# Side-chain changes in a nanobody against YqfC

A tyrosine on a β-strand, offering both an aromatic face and a hydroxyl group, was the most distinctive residue of the site examined on sporulation protein YqfC from Blautia. The binder was a 118-residue nanobody (VHH). Nothing was measured: all structures and effects reported here were computed predictions.

Target, possibly a single domain of the protein: MEKRLNWKDNLVKAAGIPEDLAYGQPVVTVTGHRRAVIQNYRGILLYTSEKLVLRTSHGIVTVCGKDLQILSYCGDEMEITGWIGDIHLG

Starting nanobody: EVQLVESGGGLVQPGGSLRLSCTASGMTGRLVNMGWYRQAPGNQRELAATIFSSGNPLYADSVKGRFTISRDKNTVYLQMNSLKPEDTAVYYCHLYLRPGEDEYVQYWGQGTQVTVSS

Numbering runs sequentially along each chain and follows no antibody scheme. A script chose the changes, all in the nanobody, and each candidate was built from and compared with the best design so far.

The tyrosine, target Tyr73, ended a stretch beginning at Gln69 that initially met all three nanobody CDR loops. The nanobody framework lay along a second target stretch, from Gly43 to Glu50.

## Val32Leu, Leu58Phe and Tyr104Arg

Predicted affinity fell sharply with Val32Leu, Leu58Phe and Tyr104Arg. Val32 (CDR1) and Tyr104 (CDR3) had rested against target Leu71, and Leu58 (CDR2) against target Ile44 and Tyr73. The candidate could not be placed reliably, leaving its contacts unknown; a charge beside target Leu71 may have been unfavorable.

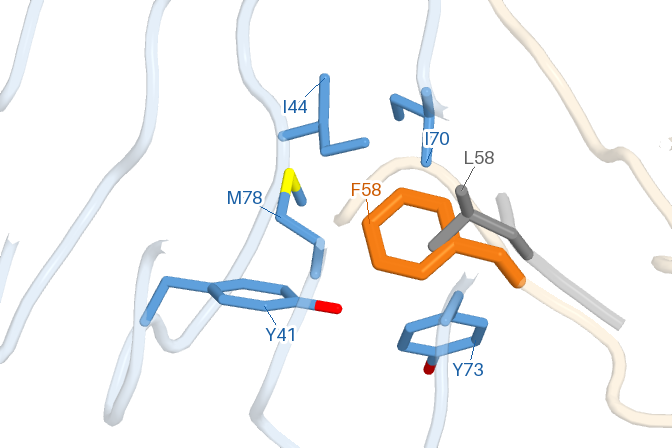
Leu58Phe near target Ile44, Ile70 and Tyr73, with the old side chain gray, the new one orange and target residues blue. These views use one predicted model apiece and draw its polar contacts as dashes; some don't hold up in repeat predictions, and the text doesn't count them.

## Phe52Trp, Leu58Glu and Tyr96Met

Phe52Trp, Leu58Glu and Tyr96Met had a strongly negative predicted effect. Phe52 (CDR2) had covered target Ile70, Ser72 and Tyr73, while Tyr96 (CDR3) lay on target Gln69 and Leu71. No dependable binding mode emerged. Glutamate at 58 plausibly suited its nonpolar neighbors poorly, since burying a carboxylate costs its hydration.

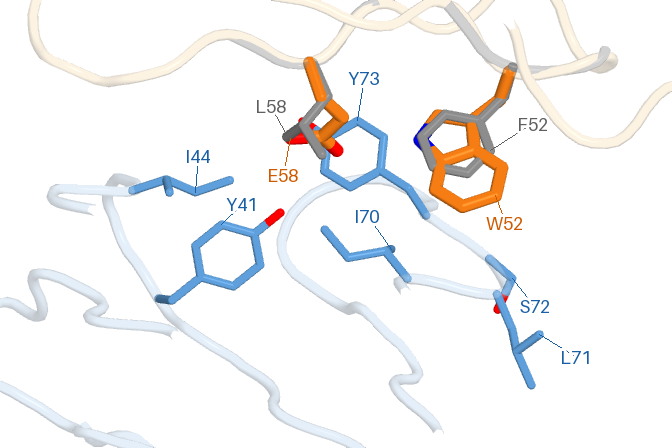
Phe52Trp and Leu58Glu overlaid on the earlier pose, near target Ile44, Ile70 and Tyr73.

## Phe52Leu, Pro57Tyr and Leu58Val

Combining Phe52Leu, Pro57Tyr and Leu58Val, all in CDR2, lowered predicted affinity greatly and left the complex uncertain. Pro57 had only grazed target Tyr73, but the other two changes shrank side chains that leaned on it, possibly leaving gaps.

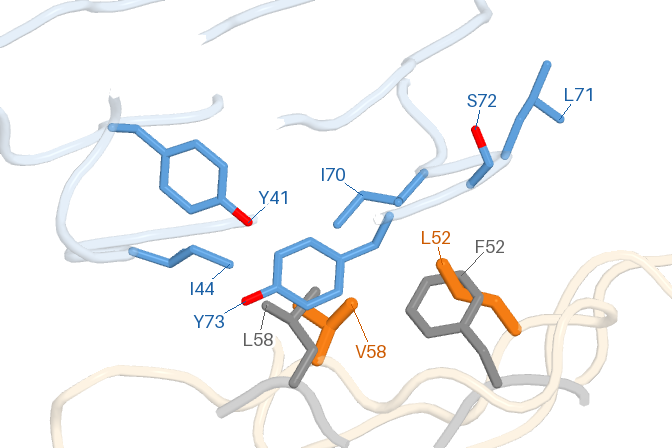
Phe52Leu and Leu58Val near target Ile44, Ile70 and Tyr73.

## Leu58Val, Tyr59Lys and Tyr96Lys

With Leu58Val, Tyr59Lys and Tyr96Lys, the predicted effect was strongly negative, and the nanobody's position was unresolved. Tyr59 (CDR2) had been marginal to target Ile44. Shortening Leu58 and replacing the Tyr96 ring beside target Leu71 with a charged chain were the likelier causes.

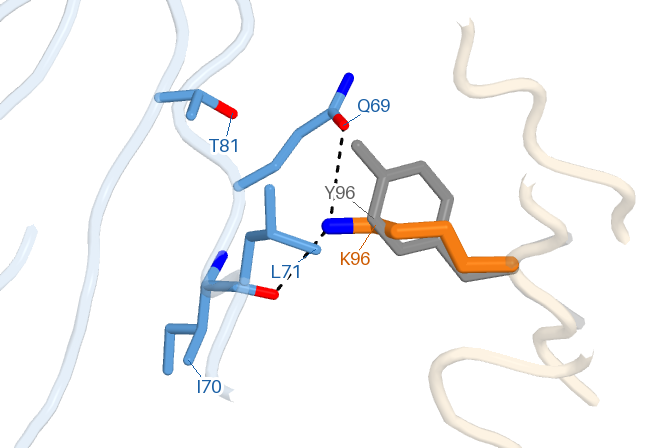
Tyr96Lys near target Gln69 and Leu71.

## Phe52Leu, His94Gln and Tyr96Ala

Phe52Leu, His94Gln and Tyr96Ala produced a large fall in predicted affinity. His94 (CDR3) had just reached target Gln69. The new contacts could not be established, but losing the rings at 52 and 96 presumably stripped much of the cover from target Gln69 through Tyr73.

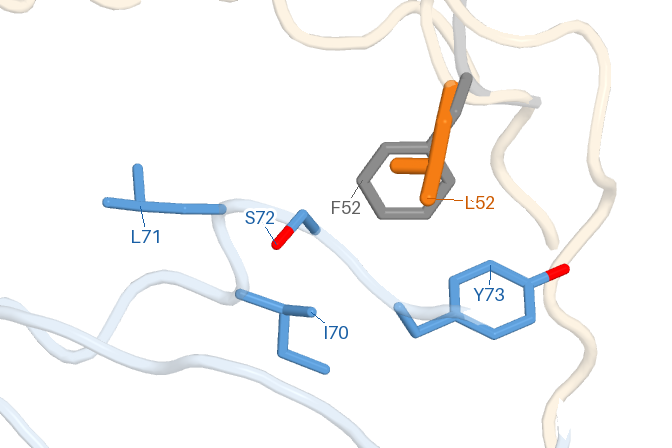
Phe52Leu near target Ile70, Ser72 and Tyr73.

## Phe52His, Tyr96Leu and Tyr104Phe

The predicted effect of Phe52His, Tyr96Leu and Tyr104Phe was strongly negative, with no trustworthy placement. Each replacement kept a ring or a nonpolar surface, yet Tyr96 and Tyr104 had both touched target Leu71, and altering them together with Phe52 may have spoiled the fit.

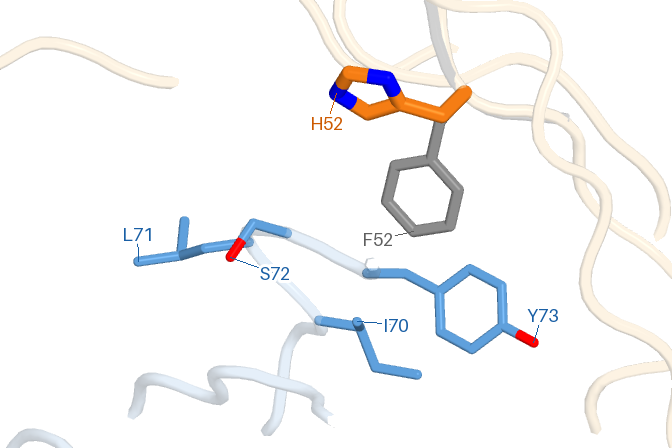
Phe52His overlaid on the earlier pose, near target Ile70, Ser72 and Tyr73.

## Phe52Leu, His94Ile and Tyr96Glu

After Phe52Leu, His94Ile and Tyr96Glu, predicted affinity fell steeply and the orientation was in doubt. Isoleucine offered no polar partner for target Gln69, and glutamate put a charge where a ring had met target Leu71; either could have contributed, as could the smaller residue at 52.

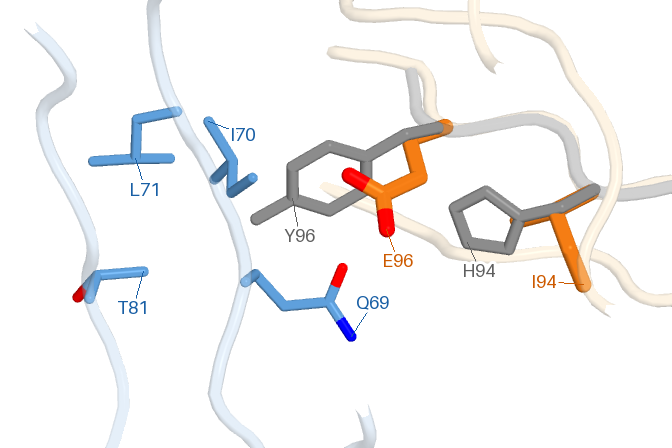
Tyr96Glu and His94Ile overlaid on the earlier pose, near target Gln69 and Leu71.

## Pro57Val, Leu58Phe and Tyr96Ala

Pro57Val, Leu58Phe and Tyr96Ala had a large negative predicted effect and gave no credible complex. Alanine was probably too short to replace Tyr96 against target Gln69 and Leu71, and a rigid ring may have fitted less well than Leu58 between target Ile44 and Tyr73.

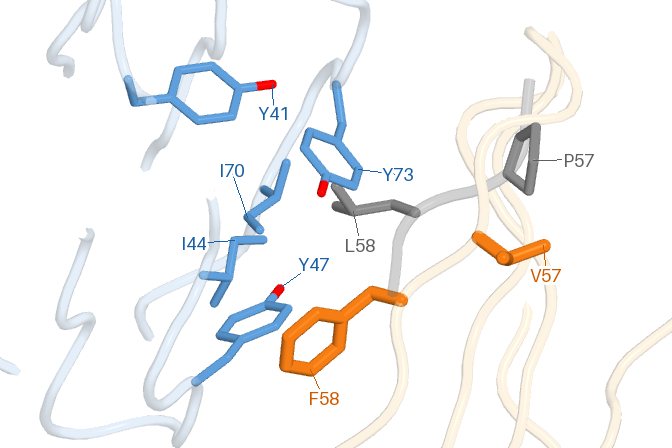
Leu58Phe and Pro57Val near target Ile44, Tyr47 and Tyr73.

## Val32Leu, Phe52Tyr and Gln106Ser

Val32Leu, Phe52Tyr and Gln106Ser left predicted affinity about level. Tyr52 kept the phenylalanine's contacts, reached target Leu71 and hydrogen-bonded to the backbone of target Ile70, while nanobody Asn33 lost its bond to that backbone. Leu32 drew away from target Leu71, and Ser106 (CDR3) lacked the glutamine's hydrogen bond to target Gln69. Gains and losses apparently cancelled, and the starting nanobody remained the best design so far.

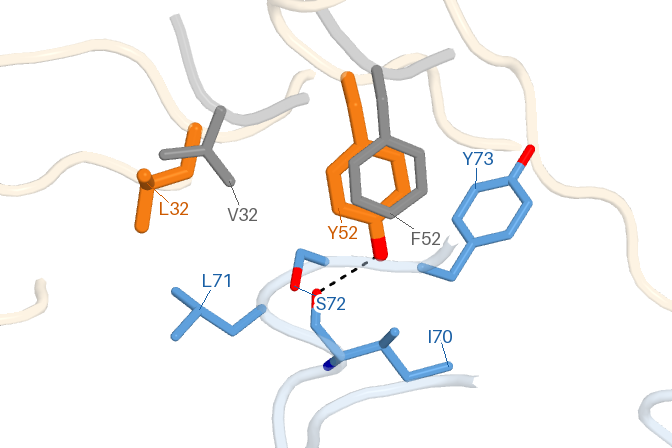
Phe52Tyr and Val32Leu near target Ile70, Leu71 and Tyr73.

## Asn33Gln, Leu58Glu and Tyr59Ile

A large drop in predicted affinity followed Asn33Gln, Leu58Glu and Tyr59Ile, and the binding mode was undetermined. Lengthening Asn33 (CDR1) may have disturbed its hydrogen bond to the backbone of target Ile70, while Glu58 again replaced a nonpolar partner of target Ile44 with a charge.

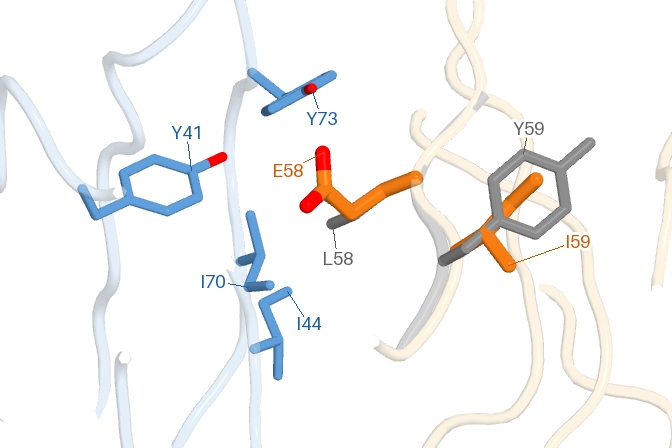
Leu58Glu and Tyr59Ile overlaid on the earlier pose, near target Ile44 and Tyr73.

## Asn33Arg, Leu58Tyr and Tyr104Leu

For Asn33Arg, Leu58Tyr and Tyr104Leu, the predicted effect was negative. The old residues had engaged target Ile70, Ile44 with Tyr73, and Leu71, respectively. The new arrangement was too uncertain to explain why this decline was milder than the earlier ones.

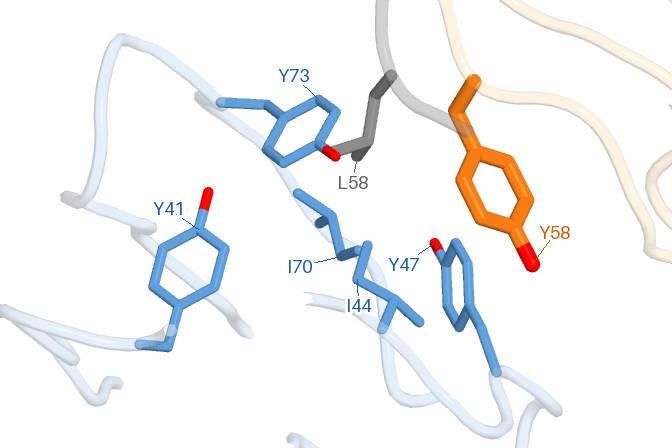
Leu58Tyr near target Ile44, Tyr47 and Tyr73.

## Phe52Trp, Pro57Ile and Leu58Phe

Phe52Trp, Pro57Ile and Leu58Phe sent predicted affinity far down, without a well-defined complex. All three enlarged CDR2 side chains near target Tyr73, so crowding was a plausible cause.

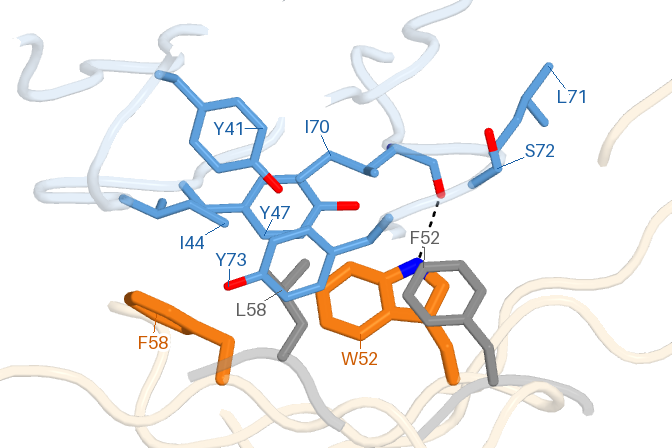
Phe52Trp and Leu58Phe near target Ile44, Ile70 and Tyr73.

## Phe52Gln, Pro57Ala and Gln106Lys

Predicted affinity rose sharply with Phe52Gln, Pro57Ala and Gln106Lys, making this candidate the best design so far. Gln52 gave up the ring's contacts with target Ile70 and Ser72 but stayed against Tyr73 and hydrogen-bonded to its backbone. The Tyr73 side chain in turn bonded to the nanobody backbone at Thr50, Gln52 and Asn56, and rested on Thr50. Ala57 remained peripheral.

Lys106 exchanged the hydrogen bond to target Gln69 for nonpolar contact with it and a salt bridge to target Asp67, while nanobody Tyr96 lost contact with target Leu71. Removing the ring and the proline may have let CDR2 settle around the target tyrosine, but no change was tested alone.

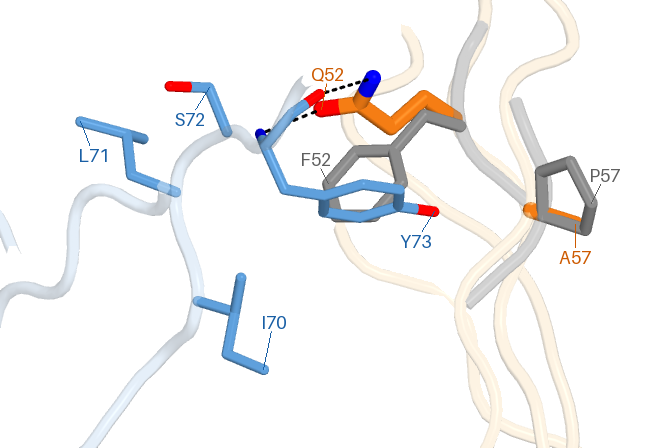
Phe52Gln and Pro57Ala near target Ile70, Ser72 and Tyr73.

## Val32Ile, Arg98Ser and Pro99Val

Added to that design, Val32Ile, Arg98Ser and Pro99Val had a positive predicted effect and were carried forward. Ile32 sat against target Leu71, which Val32 by then only skimmed. CDR3 positions 98 and 99 made no lasting target contact before or after.

Elsewhere in CDR3, His94 hydrogen-bonded to target Gln69, and target Arg35 gained a salt bridge from Asp102 and a hydrogen bond from Tyr104. Nanobody Leu58 lost a contact with target Ile70. Replacing a proline and a positive charge may have helped the loop approach Arg35.

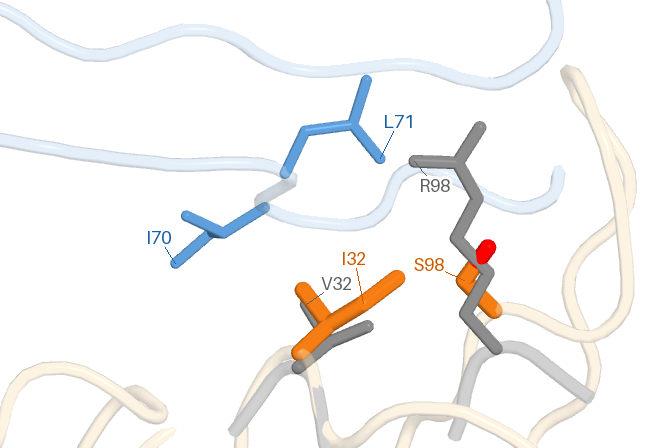
Val32Ile and Arg98Ser, shown with target Ile70 and Leu71.

## Gln52Phe, Ala57Lys and Tyr96Leu

Gln52Phe, Ala57Lys and Tyr96Leu lowered predicted affinity. Phe52 spread across target Ile70 through Tyr73, but the nanobody backbone's bonds to the Tyr73 side chain vanished, despite a new bond from Asn56 to that residue's backbone. Lys57 stayed marginal. Leu96 kept target Gln69 but missed Leu71, which Tyr96 had regained, and Tyr104 reached target Thr81. Broader nonpolar contact apparently did not replace the lost hydrogen bonds.

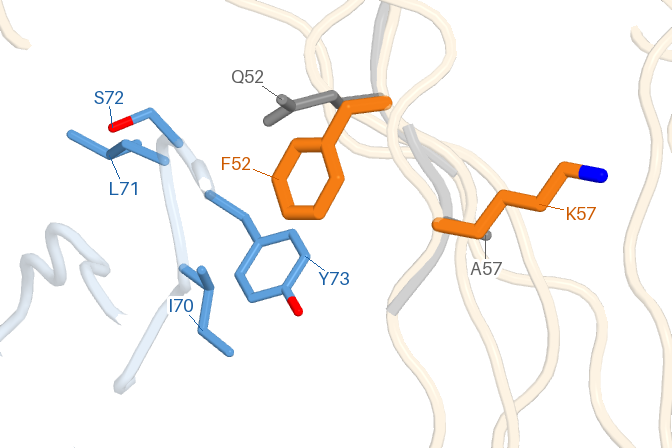
Gln52Phe and Ala57Lys near target Ile70, Leu71 and Tyr73.

## Asn33Val, Leu58Val and Tyr104Val

Asn33Val, Leu58Val and Tyr104Val had a strongly negative predicted effect, and the nanobody could not be located with confidence. Valine side chains could not reproduce the hydrogen bonds from Asn33 to target Ile70 or from Tyr104 to target Arg35, and probably offered less surface to target Ile44 and Leu71.

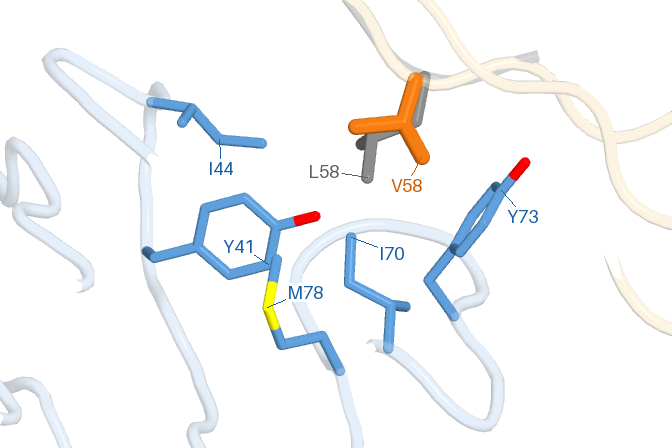
Leu58Val overlaid on the earlier pose, near target Ile44 and Tyr73.

## Gln52Phe, Asn56Ser and Ala57Leu

With Gln52Phe, Asn56Ser and Ala57Leu, predicted affinity fell steeply. Phe52 lay on target Ile70, Ser72 and Tyr73, Ser56 leaned on Tyr73, and Leu57 hardly reached it. The CDR2 hydrogen bonds to Tyr73 were lost, as was the bond from His94 to target Gln69, while nanobody Asp61 gained contact with target Leu45. Restoring phenylalanine and enlarging position 57 again seemed to disrupt the loop's fit.

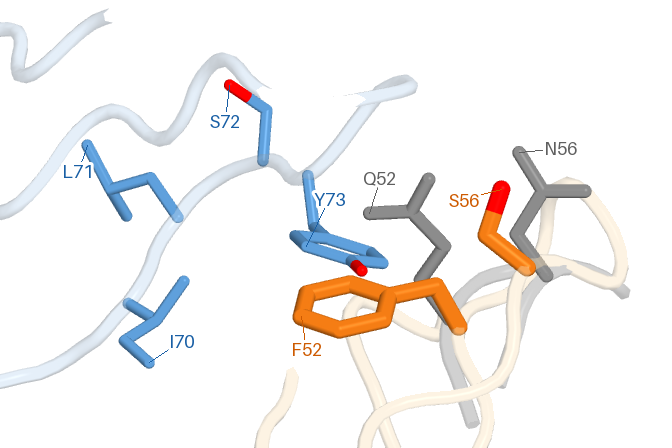
Gln52Phe and Asn56Ser near target Ile70, Ser72 and Tyr73.

## Ile51Lys, Asn56Arg and Tyr104Glu

The predicted effect of Ile51Lys, Asn56Arg and Tyr104Glu was strongly negative. The nanobody shifted on the target. In CDR2, Lys51 remained at the fringe of target Tyr73, while Arg56 kept the backbone-mediated bond and lay against target Tyr73 and Cys74. Glu104 held neither target Arg35 nor Leu71, and the links from Asp102 to Arg35 and His94 to Gln69 disappeared. The loss probably arose mainly from this loosening of CDR3.

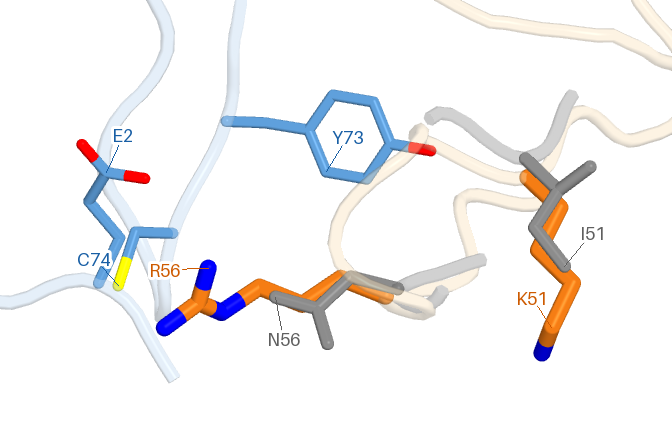
Asn56Arg and Ile51Lys, shown with target Glu2, Tyr73 and Cys74.

## The resulting design

The best design overall carried Val32Ile, Phe52Gln, Pro57Ala, Arg98Ser, Pro99Val and Gln106Lys. Its predicted affinity was far above that of the start, and its interface was modelled with confidence.

Final nanobody: EVQLVESGGGLVQPGGSLRLSCTASGMTGRLINMGWYRQAPGNQRELAATIQSSGNALYADSVKGRFTISRDKNTVYLQMNSLKPEDTAVYYCHLYLSVGEDEYVKYWGQGTQVTVSS

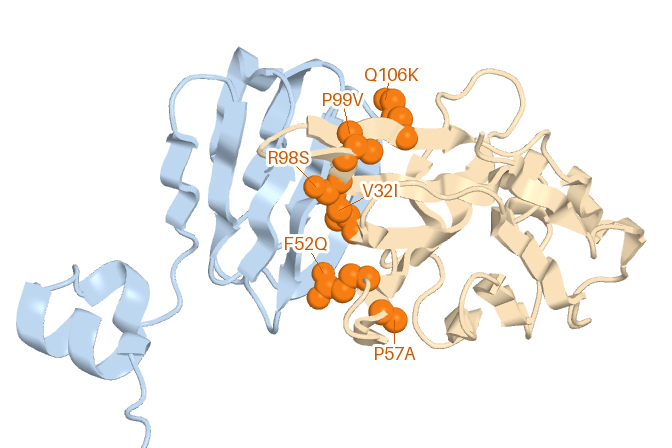
The whole final complex, with the target pale blue, the nanobody pale orange and side chains that differ from the start as orange spheres.

## What the predictions favored

Because changes always came in groups, preferences at single positions were inferences.

At target Tyr73, the predictions favored hydrogen bonds from the CDR2 backbone at Thr50, Gln52 and Asn56, with a slender polar side chain at 52 and a small one at 57. Leu58 supplied a medium-sized nonpolar contact between target Ile44 and Tyr73; every candidate replacing it lost predicted affinity, whether with a smaller, aromatic or acidic residue.

Target Leu71 was best served by nonpolar surface from Ile32 and the rings of Tyr96 and Tyr104. Nearby, the short amide of Asn33 bonded to the backbone of target Ile70, and His94 to target Gln69. Complementary charges lined the edge: Lys106 against target Asp67, and Asp102, assisted by the Tyr104 hydroxyl, against target Arg35.

The framework contacts persisted but were never varied. Nanobody Leu47 and Asp61 paired backbone to backbone with target Tyr47 and Ile44, Asp61 formed a salt bridge with target Arg55, Glu46 lay on target Leu46, and Gln44 bonded to target Thr48 and Glu50.

The predictions argued against replacing nanobody Asn33, Leu58, Tyr96 or Tyr104, putting charges on the nonpolar contacts, or trading the hydrogen bonds around target Tyr73 for added bulk.